Q: Which surface does the binder cover on this target, a phosphopantetheine-binding protein from Streptomyces?

The target sequence, possibly one domain of the protein: MTDQQSSHNADGLYGRLIRLLGRRYHLETAQLTPDATFADLGLDSLAVEELLFIMPDVFGITTDEIPERGMTLGQLADWLRERGARS

The starting binder: SKDEEAERKGFLIGYKYFKKWDKAIDELPEEEAVKELEKLFDEAEPELDKAFKGTKAEEANKKWLEKMKKRQIARAKFGPPVYLIARILNLV

Predicted starting complex, target first:
């Protein structure tokens, strides 16, 4: 149970992340791959800033650190998990 | 450092106000949302100015706030397609 949950934590957080992006920015699921960056998705710098403002409430984290803007979606999900994000 | 602390404070201020901007756009008719956004940006400006004064990002913060205000007013008037329009025109 615990090992199985650990191996799927990124999938859960990743799933929430891509659903957030798809809903807010009307992106197709095919675009939302773990290797994609925000630039690959066509999001401008202000859209990225907006995402960074909503992530703490969406993922239940408290942080005054800002993730790197060049992260892939997979890396961002890992970054969130390291900060105690809820899936 | 002073610059890192300013970025941290600026993020927290932006976080607080972005929730209010989102709420105004989601809950108010267009004309009322624009008026509320103008009020909220007037409130945010001195908080951000204080956080960034004397730091490397002082002028960048002022430019960011101007751009963000225009973006949120545009979102209130025209809706979410602003990002899609920018993508289609290859401006990002």
């Amino acid at each position: 149970m615990t090992d199985q949950q650990s191996s799927h934590n990124a999938d859960g957080l990743y799933g929430r992340l891509i659903r957030l992006l798809g809903r807010r920015y009307h992106l197709e699921t095919a675009q939302l791959t773990p290797d994609a960056t925000f630039a690959d998705l066509g999001l401008d710098s202000l859209a990225v800033e907006e995402l960074l403002f909503i992530m703490p409430d969406v993922f239940g984290i408290t942080t005054d650190e800002i993730p790197e803007r060049g992260m892939t979606l997979g890396q961002l999900a890992d970054w969130l998990r390291e900060r105690g994000a809820r899936s | 450092s002073k610059d890192e602390e300013a970025e941290r404070k600026g993020f927290l201020i932006g976080y607080k106000y972005f929730k209010k901007w989102d709420k105004a756009i989601d809950e108010l008719p267009e004309e009322e949302a624009v008026k509320e956004l103008e009020k909220l940006f007037d409130e945010a400006e001195p908080e951000l100015d204080k956080a960034f004064k004397g730091t490397k990002a002082e002028e960048a913060n002022k430019k960011w706030l101007e751009k963000m205000k225009k973006r949120q007013i545009a979102r209130a008037k025209f809706g979410p397609p602003v990002y899609l329009i920018a993508r289609i025109l290859n401006l990002v």

A: It covers a helical stretch and the neighboring loops. The target's L46, L52, F53, I54 and I66 offer hydrophobic surface, bordered by acidic D44, E50 and D57, with basic R24 to one side. The binder meets this patch mainly with its first and third helices. All structures and binding effects here are model predictions, so experiments might show something different.

Q: What does R75K do, in the binder's third helix?

A: Predicted affinity rises. The arginine sits near the target's R24, positive charge against positive charge. Lysine remains near R24 but also forms a salt bridge with the target's E50, while the binder's R71 gives up its own salt bridge and packing with E50. The shorter side chain may place its charge better between the target's acid and base. This mutant becomes the working design.

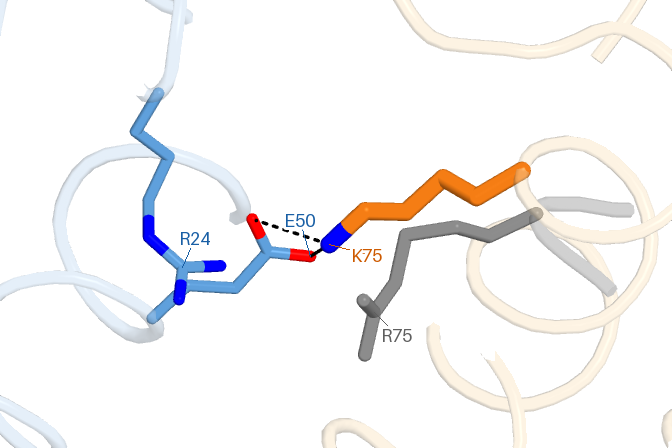
R75K beside the target's R24 and E50, with the old side chain in gray, the new one in orange and target residues in blue. Here and below, any dashes link polar atoms that lie close in one sampled model; the text goes by what most predictions agree on, which may be fewer bonds.

Q: What about F11R, in the first helix?

A: Predicted affinity falls sharply. Phenylalanine packs against the target's L52, F53, T63 and I66, and with arginine no reliable binding arrangement emerges. This largely hydrophobic patch probably has little to offer a charged group in return for shedding its water. F11 stays.

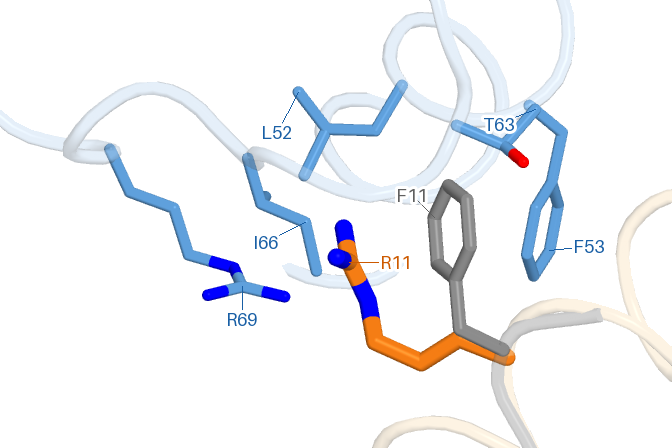
F11R near the target's L52, F53, T63, I66 and R69, with the mutant laid onto the earlier design's pose.

Q: How does K67M fare, in the third helix?

A: The modelled interaction gets much weaker, and the binder's placement becomes uncertain. The lysine only grazes the target's L46, so its contacts don't explain the loss. Removing a positive charge near an acidic surface may contribute. The working design keeps K67.

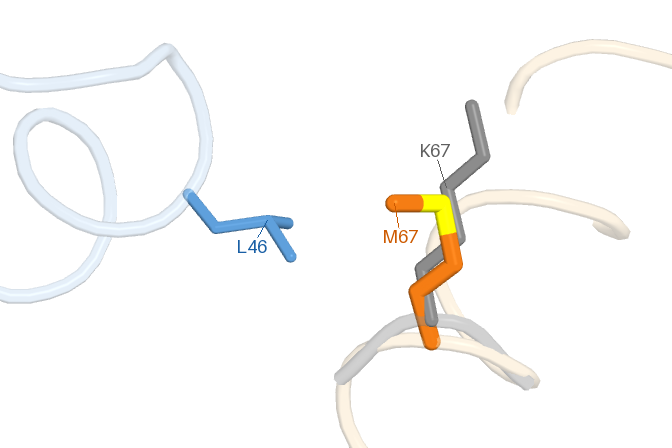
K67M and the target's L46.

Q: And R71T, one turn along that helix?

A: Predicted affinity is lower. Arginine forms a salt bridge with the target's D44 and packs against its L46, whereas short, neutral threonine manages only the packing. The binder's M68 gains contact with L46, but its K75 loses the bridge to E50 and its Y15 stops packing against the target's D57. The lost charge pairs are the likely cost, and R71 is retained.

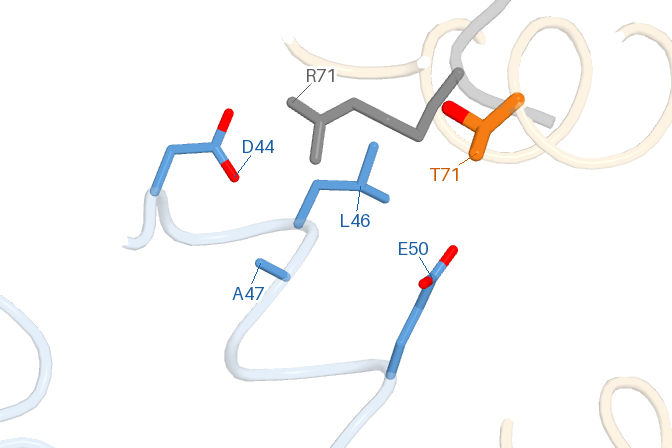
R71T with the target's D44, L46, A47 and E50.

Q: What happens with D22S, in the first helix?

A: The modelled interaction gets stronger. Aspartate makes a salt bridge with the target's R24, while serine has no lasting target contact. Elsewhere, the binder's L12 begins packing against the target's T63. These contacts don't clearly account for the gain, though an exposed salt bridge can be worth little, and dropping a negative charge may suit this acidic target. D22S joins R75K in the working design.

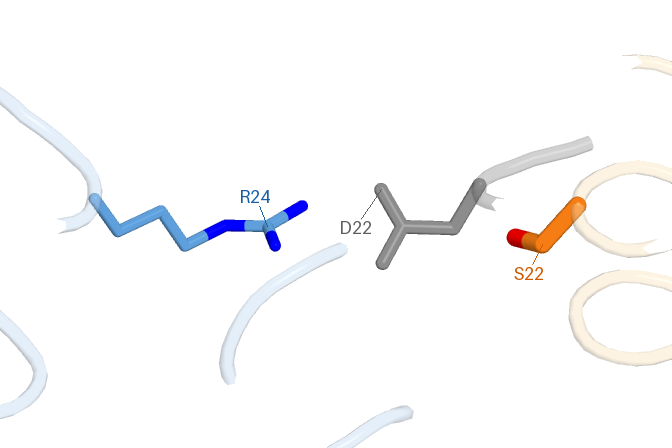
D22S and the target's R24.

Q: What is the effect of M68L, in the third helix?

A: A large fall in predicted affinity. Methionine packs against the target's E50. Leucine keeps that contact and adds the target's L46, which the binder's W64 now touches too, but the binder's F11 loses the target's T63. Branched leucine may fit less easily than flexible methionine, although the contacts alone don't explain so large a loss. M68 stays.

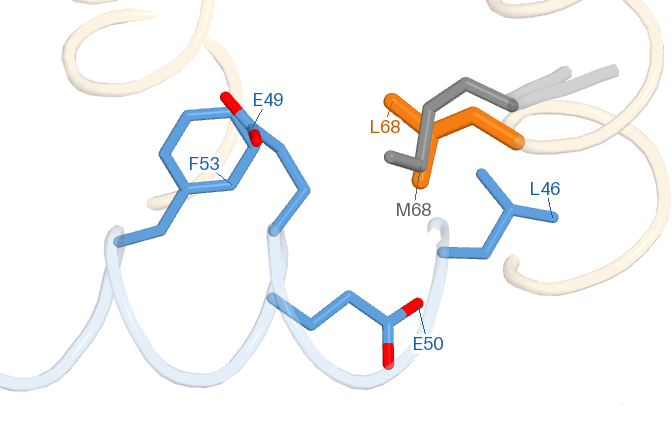
M68L among the target's L46, E49, E50 and F53.

Q: What comes of F18M, in the first helix?

A: Predicted affinity is far lower. The phenylalanine ring lies against the target's E50, F53 and I54, and the methionine mutant has no dependable docked position. Methionine is hydrophobic too, but probably cannot replace a broad, rigid ring face. The mutation is dropped.

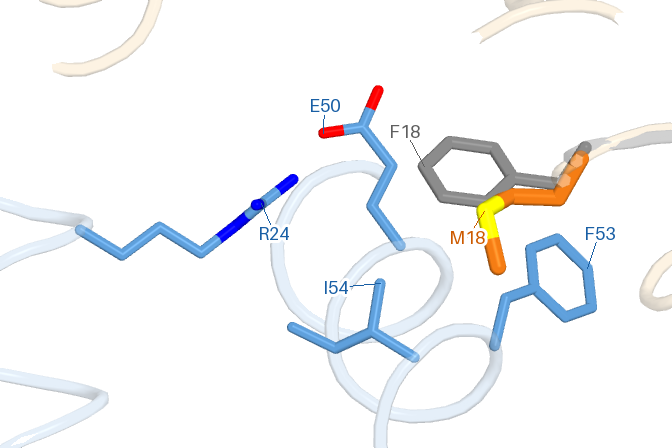
F18M near the target's R24, E50, F53 and I54, with the mutant laid onto the earlier design's pose.

Q: And F18W at the same position?

A: Here too the modelled interaction gets much weaker. The packing against the target's E50, F53 and I54 gives way to an uncertain placement. Tryptophan is aromatic but bulkier, which suggests that the site cares about size and shape as well as chemistry. F18 remains.

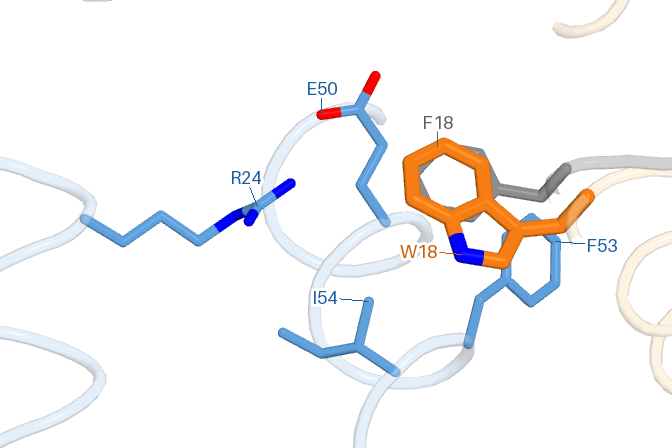
F18W with the target's R24, E50, F53 and I54.

Q: What does A86P do, in the binder's fourth helix?

A: It raises predicted affinity. Neither alanine nor proline makes a persistent target contact, though the binder's M68 gains packing against the target's L46. Proline restricts the backbone and could alter how this end of the binder sits, but the cause is unclear from the contacts. The working design now carries D22S/R75K/A86P.

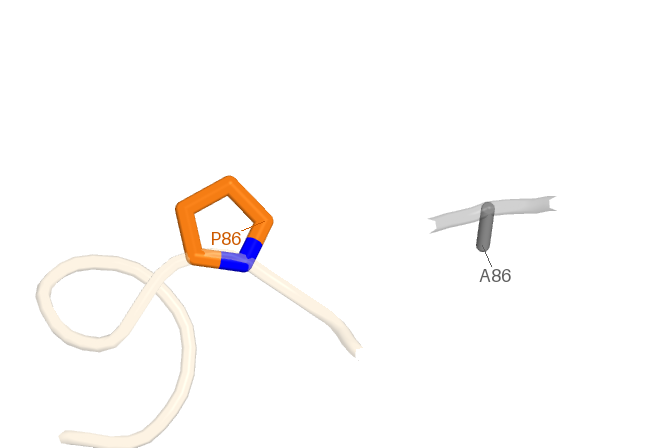
A86P, with the old binder laid onto the new pose and no target residue close enough to draw.

Q: Back in the third helix, how does R71M fare?

A: Predicted affinity falls steeply. In the current working design, the arginine forms salt bridges with the target's D44 and E50 and packs against its L46, A47 and E50. With methionine, the complex cannot be placed with confidence. It has much of arginine's length, but no charge to pair with the acids, which is probably what matters. It is not kept.

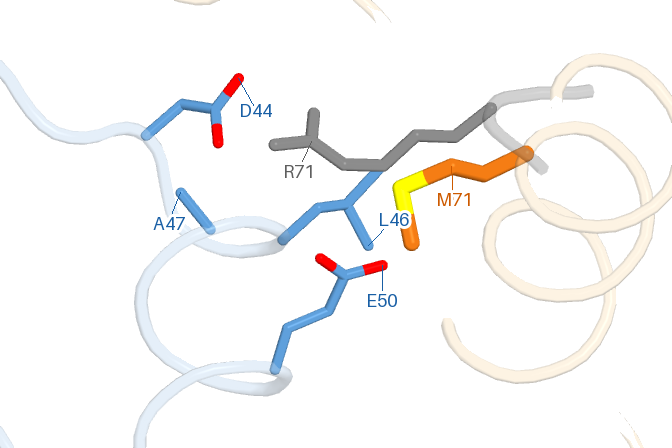
R71M beside the target's D44, L46, A47 and E50.

Q: What about R71Y?

A: The modelled interaction is much weaker, again without a trustworthy pose. Tyrosine can pack and donate a hydrogen bond, but its stiff, neutral ring cannot reproduce the salt bridges to the target's D44 and E50. The working design is unchanged.

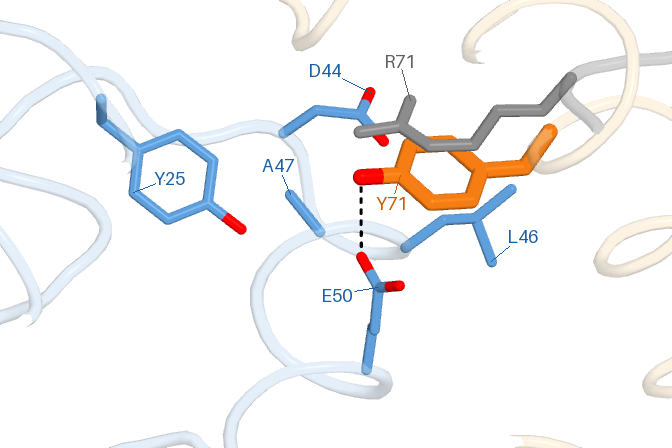
R71Y with the target's Y25, D44, L46, A47 and E50.

Q: And R71K, which keeps the charge?

A: Predicted affinity is far lower, and the binding arrangement is uncertain. Charge alone seems insufficient. Arginine reaches farther than lysine, and its flat guanidinium group donates hydrogen bonds in several directions, which may let it serve both of the target's acids. Every replacement lacks that group, though it is unclear why threonine, in an earlier working design, costs less than the others. R71 stays.

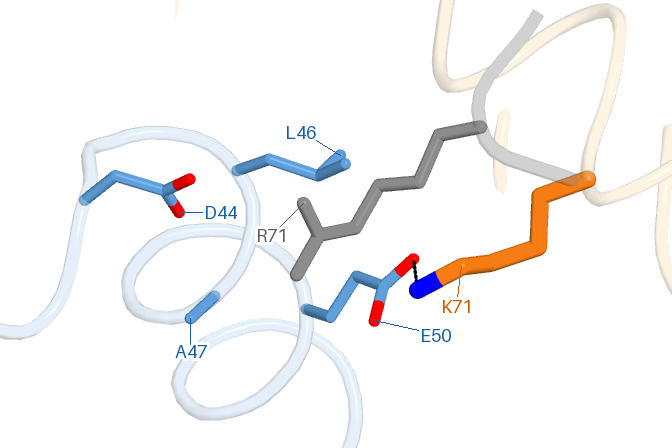
R71K near the target's D44, L46, A47 and E50.

Q: What happens with K19F, in the first helix?

A: There is a large drop in predicted affinity. Lysine pairs with the target's D57, and the phenylalanine mutant finds no convincing position on the target. Swapping a charged partner for a hydrophobic ring probably leaves that acid poorly satisfied. K19 is kept.

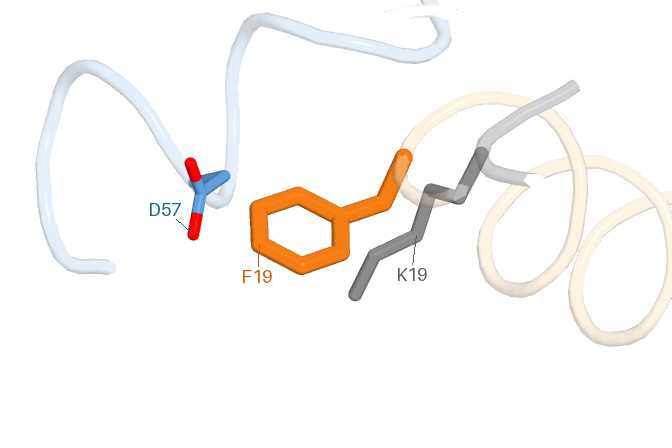
K19F and the target's D57.

Q: How about N90H, in the fourth helix?

A: Predicted affinity is essentially unchanged. Asparagine only brushes the target's A39, and histidine makes no consistent contact, as fits a position on the fringe of the interface. The working design keeps N90.

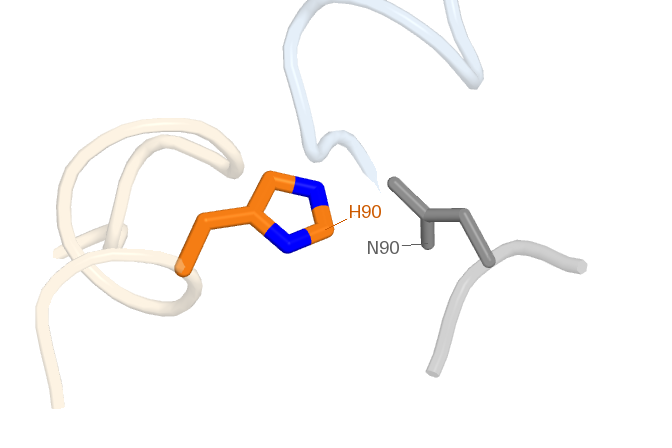
N90H, with the old binder laid onto the new pose and no target residue near enough to show.

Q: What does Y15W do, in the first helix?

A: The modelled interaction gets far weaker. Tyrosine packs against the target's F53, P56, D57 and T63 and hydrogen-bonds to D57. Tryptophan keeps most of this and adds a hydrogen bond to the backbone of F53, but both it and the binder's L12 lose contact with T63. The larger ring may hold the helix away from that loop, so an extra hydrogen bond need not mean a better fit. Y15 stays.

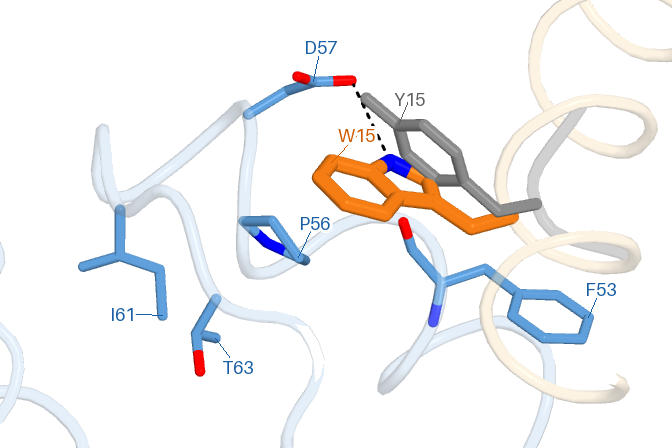
Y15W among the target's F53, P56, D57, I61 and T63.

Q: And L12N, a turn earlier in that helix?

A: Predicted affinity is higher. Leucine simply packs against the target's T63, whereas asparagine hydrogen-bonds to both its side chain and its backbone. The binder's M68 loses contact with the target's L46, but the trade appears worthwhile, probably because an amide complements the loop's exposed polar groups. L12N enters the working design.

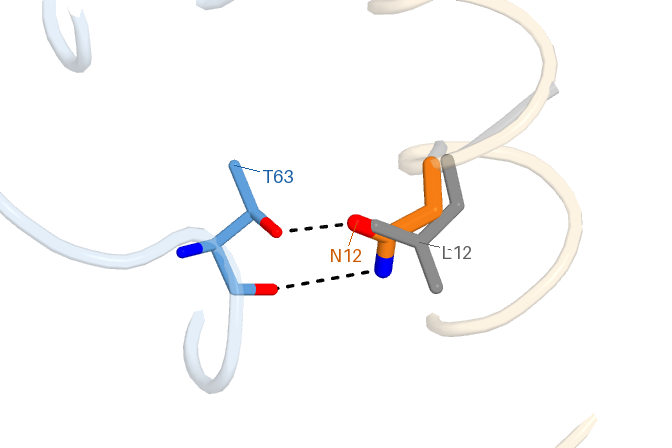
L12N and the target's T63.

Q: What is the result of E7D, near the start of the first helix?

A: Predicted affinity falls a long way, and the docking becomes unreliable. Glutamate has only a glancing contact with the target's I66, which doesn't explain the result. Aspartate has the same charge but is shorter and less favorable in helices, so it might unsettle the helix carrying the binder's F11 and Y15. E7 remains.

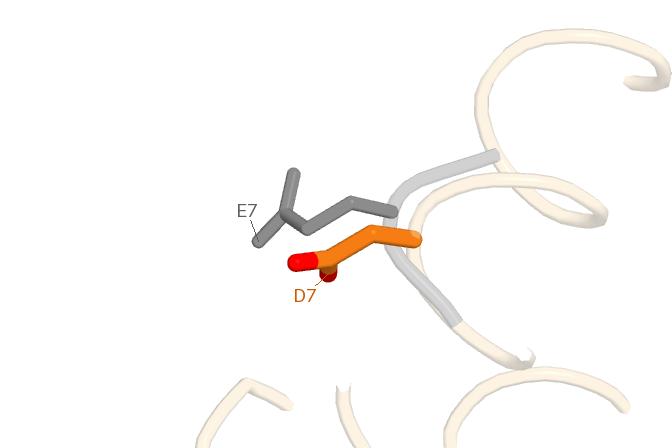
E7D, with no target residue close enough to be drawn.

Q: How does F18L fare?

A: The modelled interaction is much weaker. Phenylalanine still packs against the target's E50, F53 and I54, while leucine yields no well-defined complex. Together with methionine and tryptophan, this suggests the site favors a flat ring of just phenylalanine's size. F18 is retained.

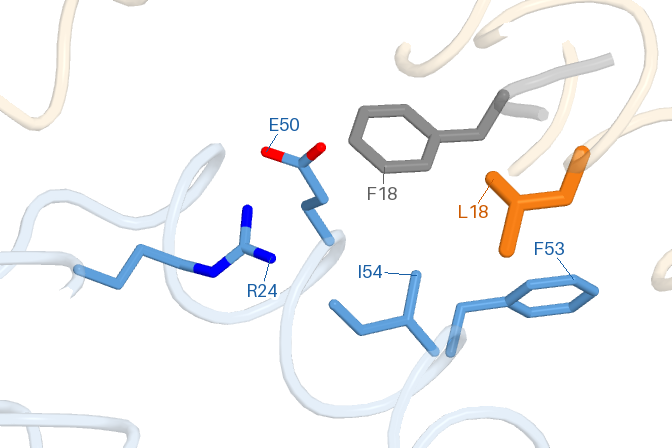
F18L beside the target's R24, E50, F53 and I54.

Q: What does F11R do in the present working design?

A: Predicted affinity is again far lower, this time with the binder in a shifted position. Of phenylalanine's contacts with the target's L52, F53, T63 and I66, arginine keeps only I66. It forms a salt bridge with the target's E49 and a hydrogen bond to its P67 backbone, but lies near its like-charged R69.

The binder's E7 now pairs with R69, and its Y15 and K67 gain packing against the target's I66 and L46, respectively. However, Y15 leaves the target's P56, and the binder's N12 loses its hydrogen bonds to T63. The new contacts apparently cannot replace the hydrophobic anchor, so F11 stays.

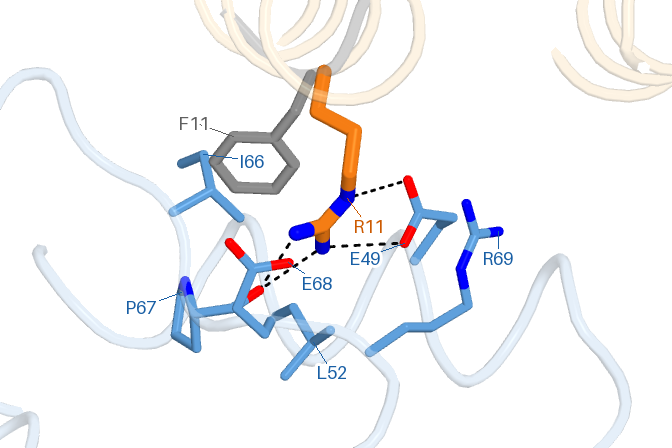
F11R with the target's E49, L52, I66, P67, E68 and R69, the old binder laid onto the new pose.

Q: Which design is best overall?

A: The one carrying L12N/D22S/R75K/A86P. Its predicted affinity is much higher than the starting binder's, and its interface is modelled with confidence.

Its sequence: SKDEEAERKGFNIGYKYFKKWSKAIDELPEEEAVKELEKLFDEAEPELDKAFKGTKAEEANKKWLEKMKKRQIAKAKFGPPVYLIPRILNLV

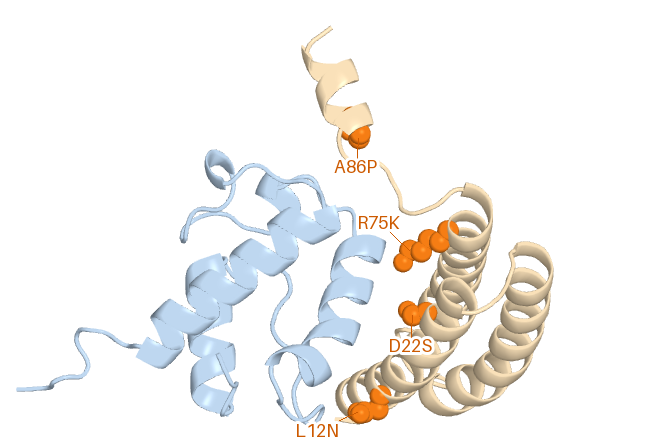
The whole final complex, with the target pale blue, the binder pale orange and the side chains that differ from the start as orange spheres.

Q: What does this target want from a binder?

A: The predictions favor closely fitted aromatics around the target's F53: the binder's F11 toward L52 and I66, Y15 toward P56 and D57, and F18 toward I54. The binder's W64, Q72 and Y83 also make contact in the final design, though no mutant tests them.

Around that core, they favor matched polar partners on the binder: arginine at 71 for the target's D44 and E50, lysine at 75 for E50, lysine at 19 for D57, and asparagine at 12 for T63. Serine at 22 and proline at 86 help for less clear reasons.

They disfavor arginine at binder position 11, larger rings at 15 or 18, non-aromatic replacements at 18, and losing R71 or K19. Even modest changes to the binder's E7, K67 and M68 lower predicted affinity greatly, so a residue with little target contact is not necessarily free to change.